# A minibinder for a Nocardioides PhoP family regulator

The target is a PhoP family transcriptional regulator from Nocardioides, possibly a single domain of it.

Target sequence: MLEVQEIRLDPEERRTWRGGEEIVLSRKEFDLVYALMTRAGDIVSREDLMREVWHTTFWTSSKTIDVHLGWVRRKLGDDSRQPHLITTIRGRGLRFETEDLRNGS

Starting binder sequence: SRDVRIAGKILDRAIDYFVANAKKKSEKELREEREKFIEEGKEKVNEEVYKNFKRLLKDFVEDFLMRR

Computed backbone of the complex, before any changes:
């Protein structure tokens, strides 16, 4: 069982919760979230995500990742404009945040 | 490799097409366009890259259609 912020994953049963509510993720969506949550706080490159989730060294294209990320954000309640769960780090990759840092500074 | 880059560009164009046309086209029309992208890949890249490209495109379209 993985838990970061309000998101819980059960990798054996392939189940996901947001708070107390179970969220149904597709196979690729679950694998994307899992790859990020196992490395919460770290930047995971798009190349690593293509290899681990899409099982390919065909990593010069990332639009499938971007579309799936959009679907994941909507299901997890993460705002693509001001995300608190999954941040895009321009030129580097994606990061699942370990805490909600949206408070103003 | 050059063939991987070509396949990636074709895949990205296909994804853009499906995102833009999700509500404008029937499932039949979307599948017909998928086959055109598959044929383009078959003609432009080597067999190994083509097989990976074809798999990625088919997987995306399956996920995409299931969400409609």
């Amino acid at each position: 069982m993985l838990e970061v912020q309000e998101i819980r994953l059960d990798p054996e049963e392939r189940r996901t919760w947001r708070g107390g509510e179970e969220i149904v993720l597709s196979r690729k969506e679950f694998d994307l979230v899992y790859a990020l949550m196992t490395r919460a706080g770290d930047i995971v490159s798009r190349e690593d995500l293509m290899r681990e989730v899409w099982h390919t060294t065909f990593w010069t294209s990332s639009k499938t990742i971007d579309v799936h990320l959009g679907w994941v954000r909507r299901k997890l309640g993460d705002d693509s404009r001001q995300p608190h769960l999954i941040t895009t780090i321009r030129g580097r990759g994606l990061r699942f945040e370990t805490e909600d840092l949206r408070n103003g500074s | 490799s050059r063939d991987v880059r070509i396949a990636g560009k074709i895949l990205d164009r296909a994804i853009d097409y499906f995102v833009a046309n999700a509500k404008k086209k029937s499932e039949k029309e979307l599948r017909e366009e998928r086959e055109k992208f598959i044929e383009e890949g078959k003609e432009k890249v080597n067999e190994e890259v083509y097989k990976n490209f074809k798999r990625l495109l088919k997987d995306f379209v399956e996920d995409f259609l299931m969400r409609r």

All structures here are predictions, and every effect on binding is computed from them rather than measured.

## Helix 1 and the target's Phe58 loop

The first variant puts isoleucine in place of the binder's Val4, which rests against the target's Phe58 and Thr60. Computed binding is essentially unchanged. Ile4 keeps only the Phe58 contact, so its extra carbon seems to add nothing, and valine stays.

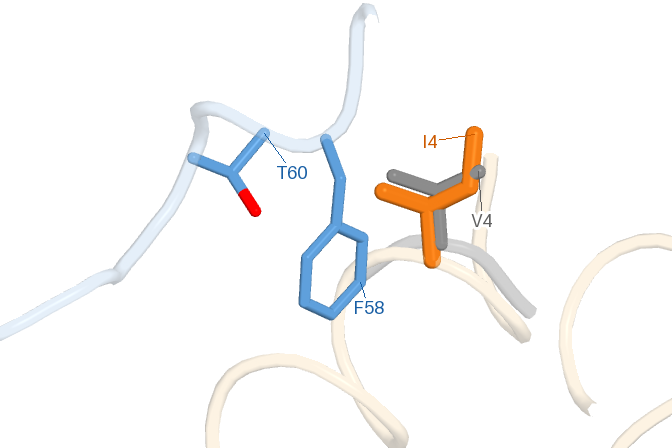
Isoleucine in place of Val4 near Phe58 and Thr60, with the old side chain gray, the new one orange and target residues blue. Only one of the repeated predictions is pictured each time, with dashes for its possible hydrogen bonds; the text follows the consensus of the predictions, so the two can differ.

Next come leucine in place of Gly8, threonine in place of Leu11, tyrosine in place of Val49 and methionine in place of Arg55. On the target, Gly8 and Leu11 graze the loop around Ser61, Val49 meets Phe58, and Arg55 hydrogen-bonds to the backbone of Trp54 and His55. The modelled interface deteriorates sharply. Leu8 and Thr11 reach the target's Trp59 and Tyr49 keeps Phe58, but methionine cannot supply arginine's hydrogen bonds, one possible cost among several.

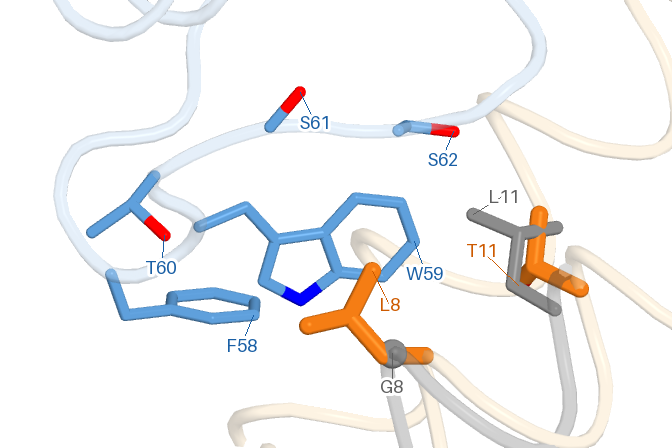
Leucine in place of Gly8 and threonine in place of Leu11, beside the target's loop from Phe58 to Ser62.

## Helix 3, from the target's Lys28 to Trp71

The binder's Arg67 forms a salt bridge with the target's Glu29 and lies on Trp71, close to the positive Arg74 and Lys75. With phenylalanine in place of Arg67, computed binding holds steady. The ring contacts Trp71, Arg74 and Lys75, and relief from repulsion may just offset the lost salt bridge. The starting design stands.

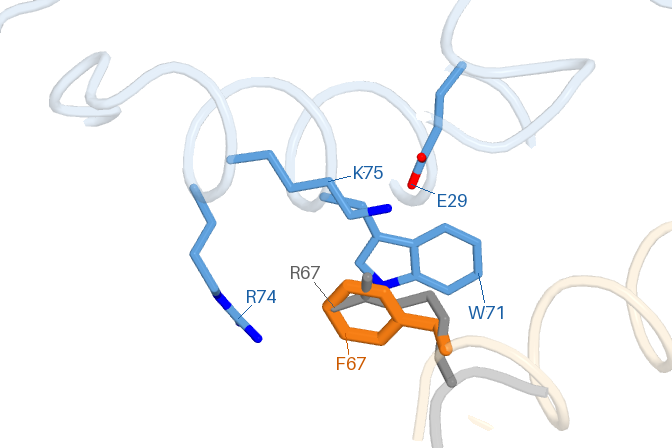
Phenylalanine in place of Arg67, with the target's Glu29, Trp71, Arg74 and Lys75.

Another variant combines asparagine in place of Gly8, phenylalanine in place of Leu11, tyrosine in place of Arg55 and leucine in place of Asp63. The first two positions only brush the target's loop, while Arg55 bonds to its backbone and Asp63 to its His68. The set is predicted to diminish binding greatly. No reliable placement of the binder emerges, so there are no new contacts to interpret.

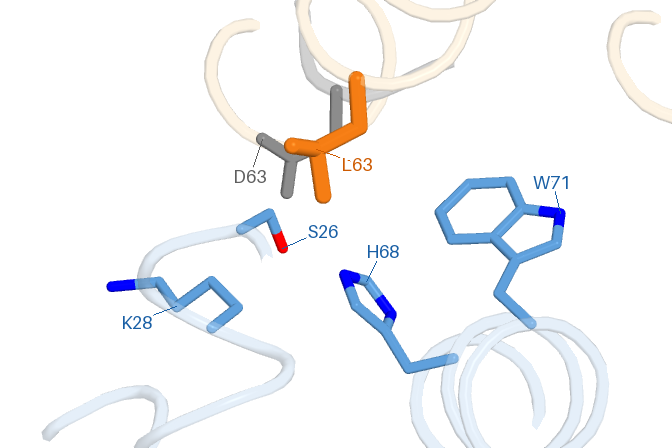
Leucine in place of Asp63, with the target's Ser26, Lys28, His68 and Trp71.

Leucine in place of the binder's Asp59 changes a residue that forms a salt bridge with the target's Lys28. Computed binding goes down steeply, and the variant is discarded. Leu59 finds no stable partner, which suggests that the opposite charges matter here.

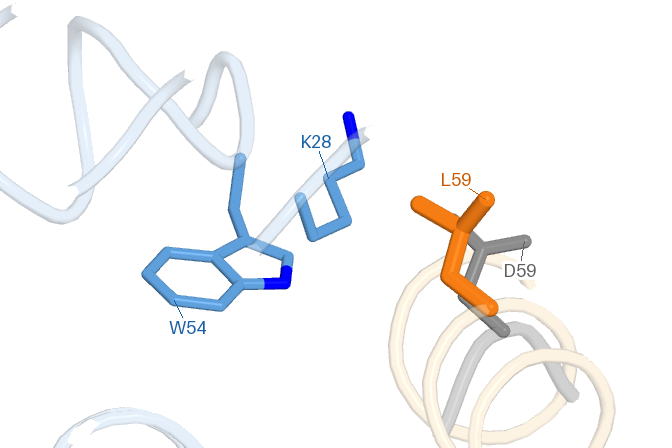
Leucine in place of Asp59, near the target's Lys28 and Trp54.

The binder's Phe64 lies against the target's Trp71. With leucine in place of Phe64, the modelled interface improves, and this becomes the best design so far. Leu64 keeps that contact, while the binder's Val19 gains the target's Val67. The smaller side chain may let the helices settle more comfortably.

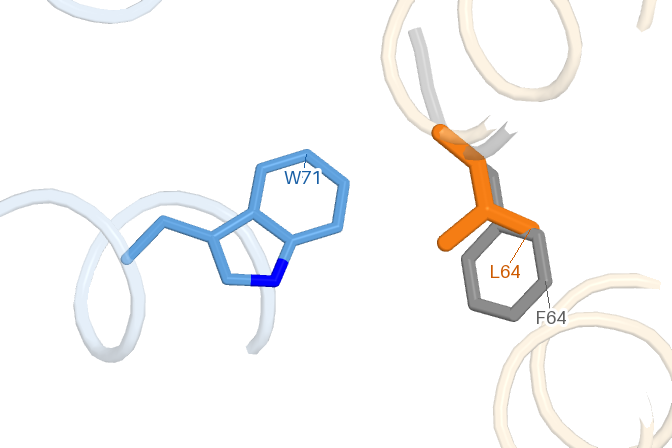
Leucine in place of Phe64, beside the target's Trp71.

In this design, Arg67 lies on the target's Trp71 and near Arg74, without its earlier salt bridge. Methionine in place of Arg67 is predicted to boost binding and is carried forward. Met67 contacts Trp71 and Lys75. Losing the positive charge probably helps, although phenylalanine brought no gain earlier, so shape or the neighbouring Leu64 may also count.

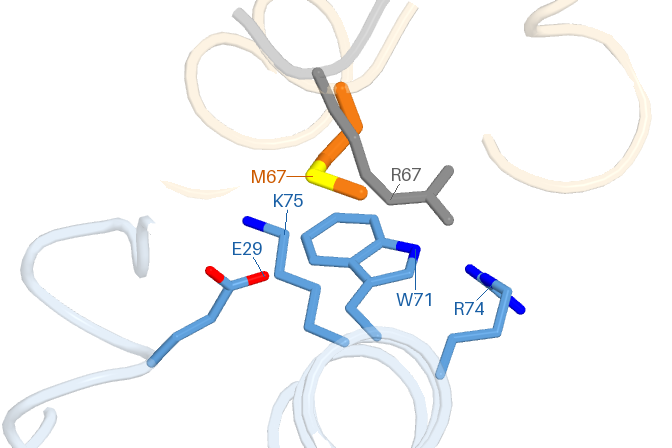
Methionine in place of Arg67, with the target's Glu29, Trp71, Arg74 and Lys75.

## The target's Lys63 and the central hydrophobic contacts

The next variant has glutamate in place of Asp12, asparagine in place of Asp16, tyrosine in place of Phe53 and leucine in place of Met67. On the target, Asp12 touches Ser61 and Lys63, Asp16 forms a salt bridge with Lys63, Phe53 has no steady partner, and Met67 meets Trp71 and Lys75. Computed binding goes down. Glu12 preserves its contacts and Tyr53 gains none, while Asn16 offers Lys63 only a hydrogen bond and Leu67 loses Lys75. Either change could contribute, and Met67 and the rest stay as they were.

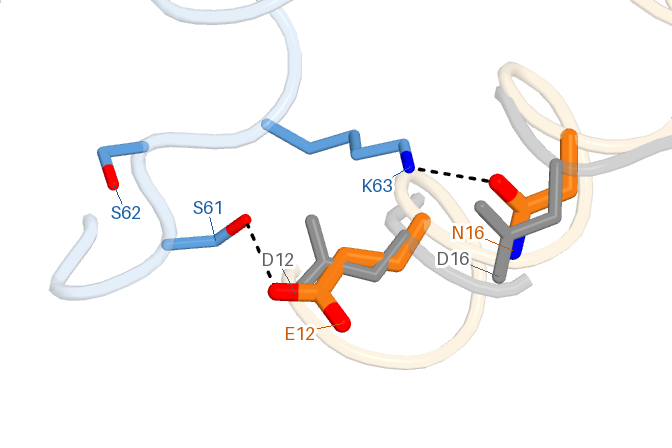
Glutamate in place of Asp12 and asparagine in place of Asp16, near the target's Ser61, Ser62 and Lys63.

Tyrosine in place of the binder's Leu56 enlarges a side chain that sits against the target's Trp54. The modelled interface deteriorates badly. Tyr56 reaches Thr56 and Trp59 as well, but the binder's Arg55 loses its bond to the Trp54 backbone. The rigid ring may fit poorly despite touching more.

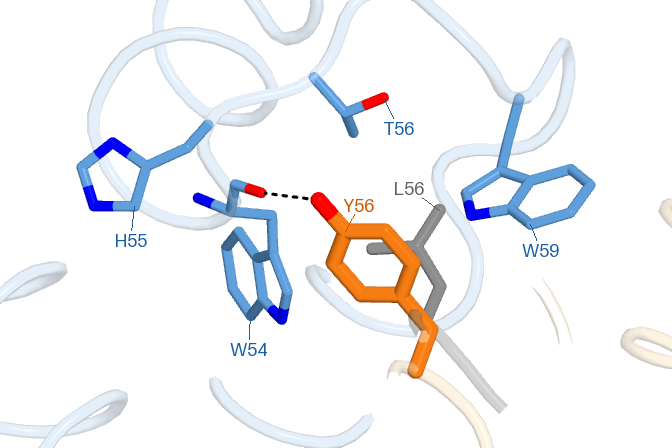
Tyrosine in place of Leu56, among the target's Trp54, His55, Thr56 and Trp59.

Four replacements follow: methionine in place of Leu11, leucine in place of Ile15, glutamine in place of Leu56 and leucine in place of Phe60. On the target, Leu11 skims Ser61, Ile15 meets Lys63 and Thr64, Leu56 meets Trp54, and Phe60 spans Val67, His68 and Trp71. Computed binding drops heavily. Met11 and Leu15 add contact, but Gln56 hardly reaches the target and Leu60 retains only Trp71. Thinner central packing is a plausible cause.

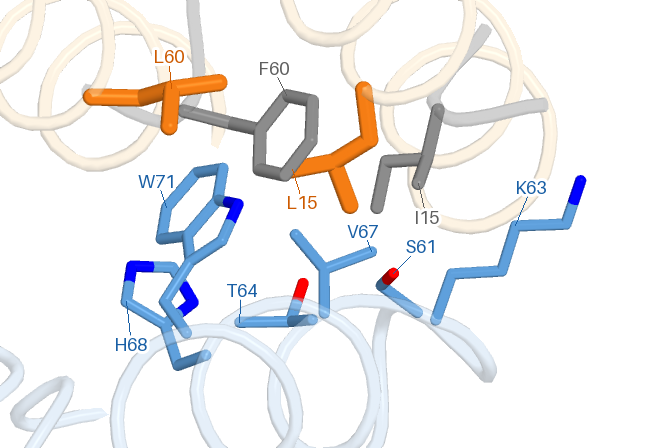
Leucine in place of both Ile15 and Phe60, with the target's Lys63, Thr64, Val67, His68 and Trp71.

## Polar contacts along the interface

The binder's Asn52 rests on the target's Phe58. Aspartate in place of Asn52 makes no appreciable difference to computed binding and is not kept. Asp52 hydrogen-bonds to the target's Thr56 instead, apparently an even trade.

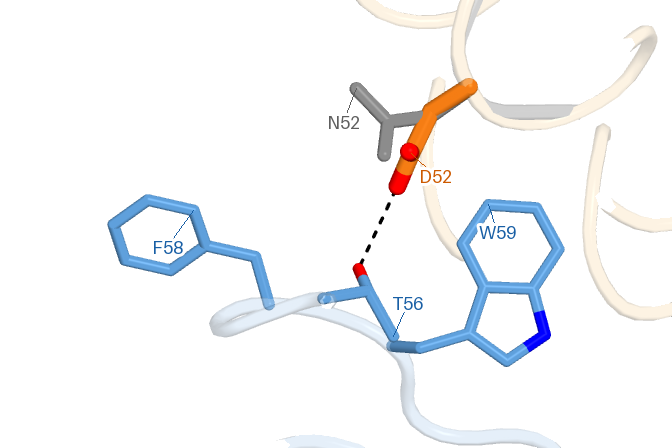
Aspartate in place of Asn52, near the target's Thr56, Phe58 and Trp59.

Aspartate in place of Asn52 returns alongside leucine in place of Asp16, glutamate in place of Asp59 and asparagine in place of Met67. Beforehand, Asn52 touches the target's Phe58, Asp16 and Asp59 pair with its Lys63 and Lys28, and Met67 meets its Trp71 and Lys75. Computed binding goes up, making this the best design so far.

Leu16 lies along the target's Lys63, and Asp52 bonds to Thr56 while touching Phe58 and Trp59. The longer Glu59 keeps the Lys28 salt bridge and adds packing. Asn67 stays on Trp71 and bonds to both Glu29 and Lys75, as an amide can both donate and accept hydrogen bonds. The binder's Val4 also gains a backbone hydrogen bond to Trp59. No single replacement can take the credit.

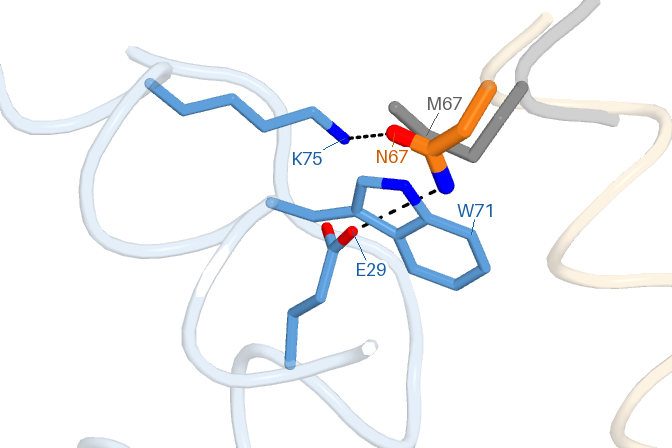
Asparagine in place of Met67, with the target's Glu29, Trp71 and Lys75.

Now consider phenylalanine in place of Val4, histidine in place of Asp12, threonine in place of Asp52 and histidine in place of Asp63. Val4 touches the target's Phe58 and Trp59, and the aspartates hydrogen-bond to its Ser62 and Lys63, Thr56, and His68, respectively. Together these are predicted to diminish binding severely. Phe4 keeps its contacts, but His12 and Thr52 make no hydrogen bonds, and His63 turns to the target's Ser26 and Glu29. The disrupted polar network may be responsible.

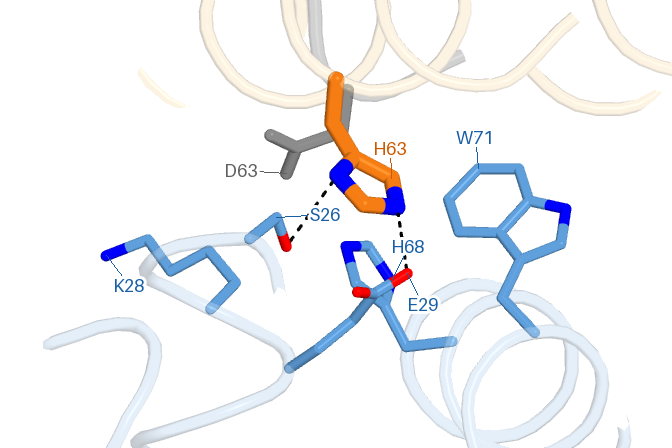
Histidine in place of Asp63, with the target's Ser26, Lys28, Glu29, His68 and Trp71.

## The binder's core and the target's Val67

The binder's Phe60 now covers the target's Val67 and His68. With methionine in place of Phe60, computed binding goes down sharply. Met60 keeps both partners and adds Thr64, yet the binder's Val4 loses Trp59 and its Val19 loses Val67. The phenyl ring may help position the whole binder.

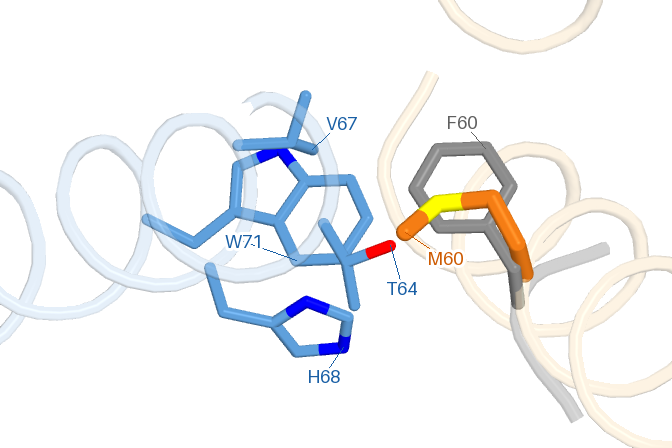
Methionine in place of Phe60, against the target's Thr64, Val67, His68 and Trp71.

Another set has lysine in place of both Arg55 and Glu59, leucine in place of Phe60 and isoleucine in place of Leu64. The originals engage the target's Trp54–His55 backbone, Lys28, Val67 and His68, and Trp71, respectively. The modelled interface deteriorates greatly. Ile64 keeps Trp71, but Lys55 has no steady partner, Leu60 shifts to Thr64, and Lys59 scarcely meets the like-charged Lys28. Several losses probably add up.

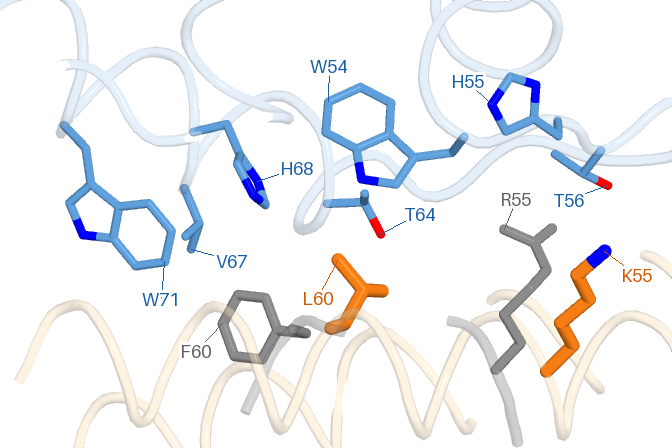
Leucine in place of Phe60 and lysine in place of Arg55, with the target's Trp54, His55, Thr64, Val67 and His68.

Then come arginine in place of Asp12, valine in place of Leu56, tyrosine in place of Phe60 and arginine in place of Leu64. On the target, Asp12 bonds to Ser62 and Lys63, Leu56 contacts Trp54, Thr56 and Trp59, Phe60 covers Val67 and His68, and Leu64 meets Trp71. Computed binding falls a long way. Arg64 keeps Trp71, but Arg12 and Val56 make only glancing contact and Tyr60 loses His68. Poorer packing and added positive charge could both contribute.

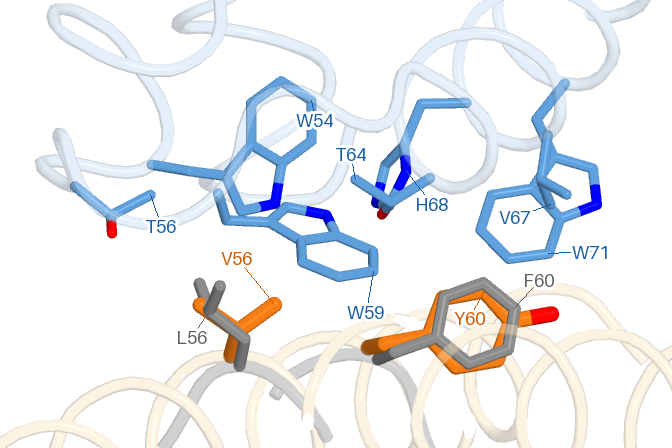
Tyrosine in place of Phe60 and valine in place of Leu56, with the target's Trp54, Thr56, Trp59, Val67 and His68.

## The two ends of the interface

Arginine in place of the binder's Asn67 restores the starting residue where the amide bonds to the target's Glu29 and Lys75. This is predicted to diminish binding markedly. Arg67 forms a salt bridge with Glu29 but sits near Lys75, and the binder's distant Val4 and Ala7 lose Trp59. Repulsion may be shifting the binder.

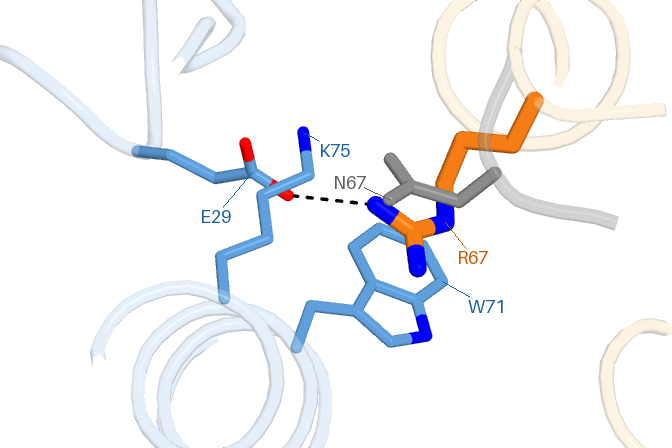
Arginine in place of Asn67, with the target's Glu29, Trp71 and Lys75.

The next variant has serine in place of Leu16, asparagine in place of both Asp52 and Leu56, and phenylalanine in place of Leu64. Leu16 and Leu64 touch the target's Lys63 and Trp71, while Asp52 and Leu56 share its Thr56 and Trp59, among other partners. The modelled interface deteriorates substantially. Ser16 bonds to Lys63 and Phe64 stays on Trp71, but Asn52 retains only Phe58 and Asn56 only Trp54. A looser hold on that loop may explain part of the decline.

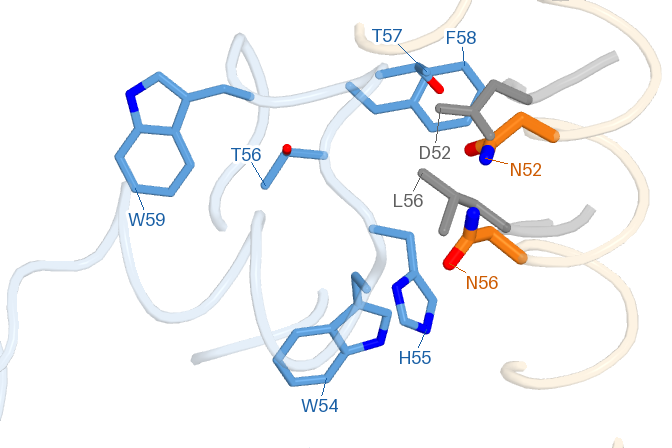
Asparagine in place of both Asp52 and Leu56, along the target's stretch from Trp54 to Trp59.

The binder's Glu48 leans on the target's Phe58. With asparagine in place of Glu48, computed binding stays about level. The shorter Asn48 only grazes Phe58, suggesting that this contact is dispensable, and the replacement is not adopted.

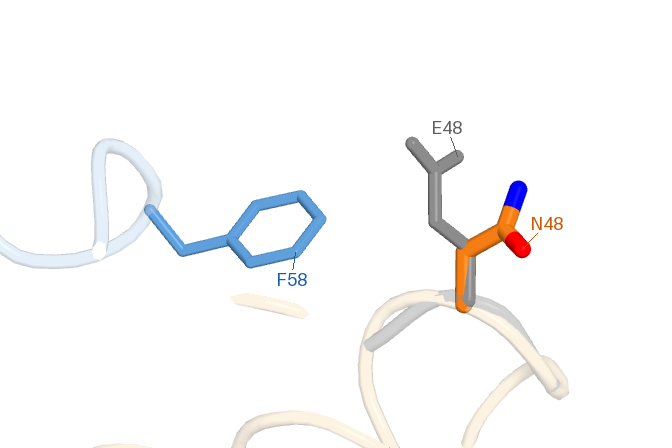
Asparagine in place of Glu48, beside the target's Phe58.

## What the target asks of a binder

The best design overall carries Leu16, Asp52, Glu59, Leu64 and Asn67. Its modelled interface is confident, and its computed binding is far above that of the start.

Final binder sequence: SRDVRIAGKILDRAILYFVANAKKKSEKELREEREKFIEEGKEKVNEEVYKDFKRLLKEFVEDLLMNR

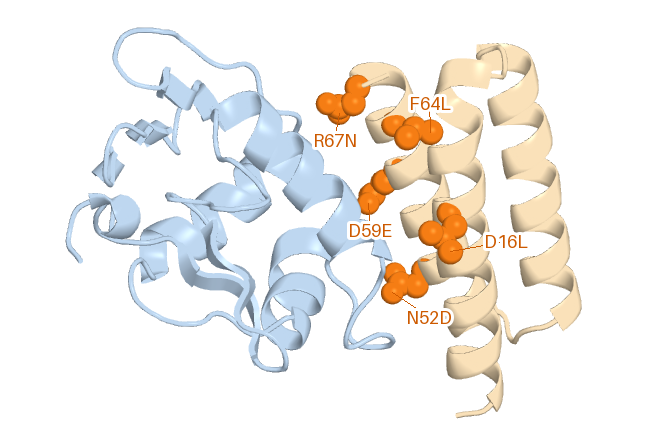
The whole final complex, with the target pale blue, the binder pale orange and side chains that differ from the start as orange spheres.

The predictions favor a closely fitted hydrophobic centre: the binder's Leu56 against the target's Trp54 and Trp59, Phe60 across Val67 and His68, and Leu64 on Trp71. Around it, they favor an acid at binder position 59 for the target's Lys28, and an uncharged residue such as asparagine or methionine at position 67.

They also favor keeping the hydrogen bonds of the binder's Asp12, Arg55 and Asp63, although these positions change only in combinations. Binder positions 4 and 48 tolerate the modest replacements tried.

The models argue against tyrosine at binder position 56, methionine at 60, loss of the acid at 59 and arginine at 67. Touching more target residues does not by itself raise predicted binding.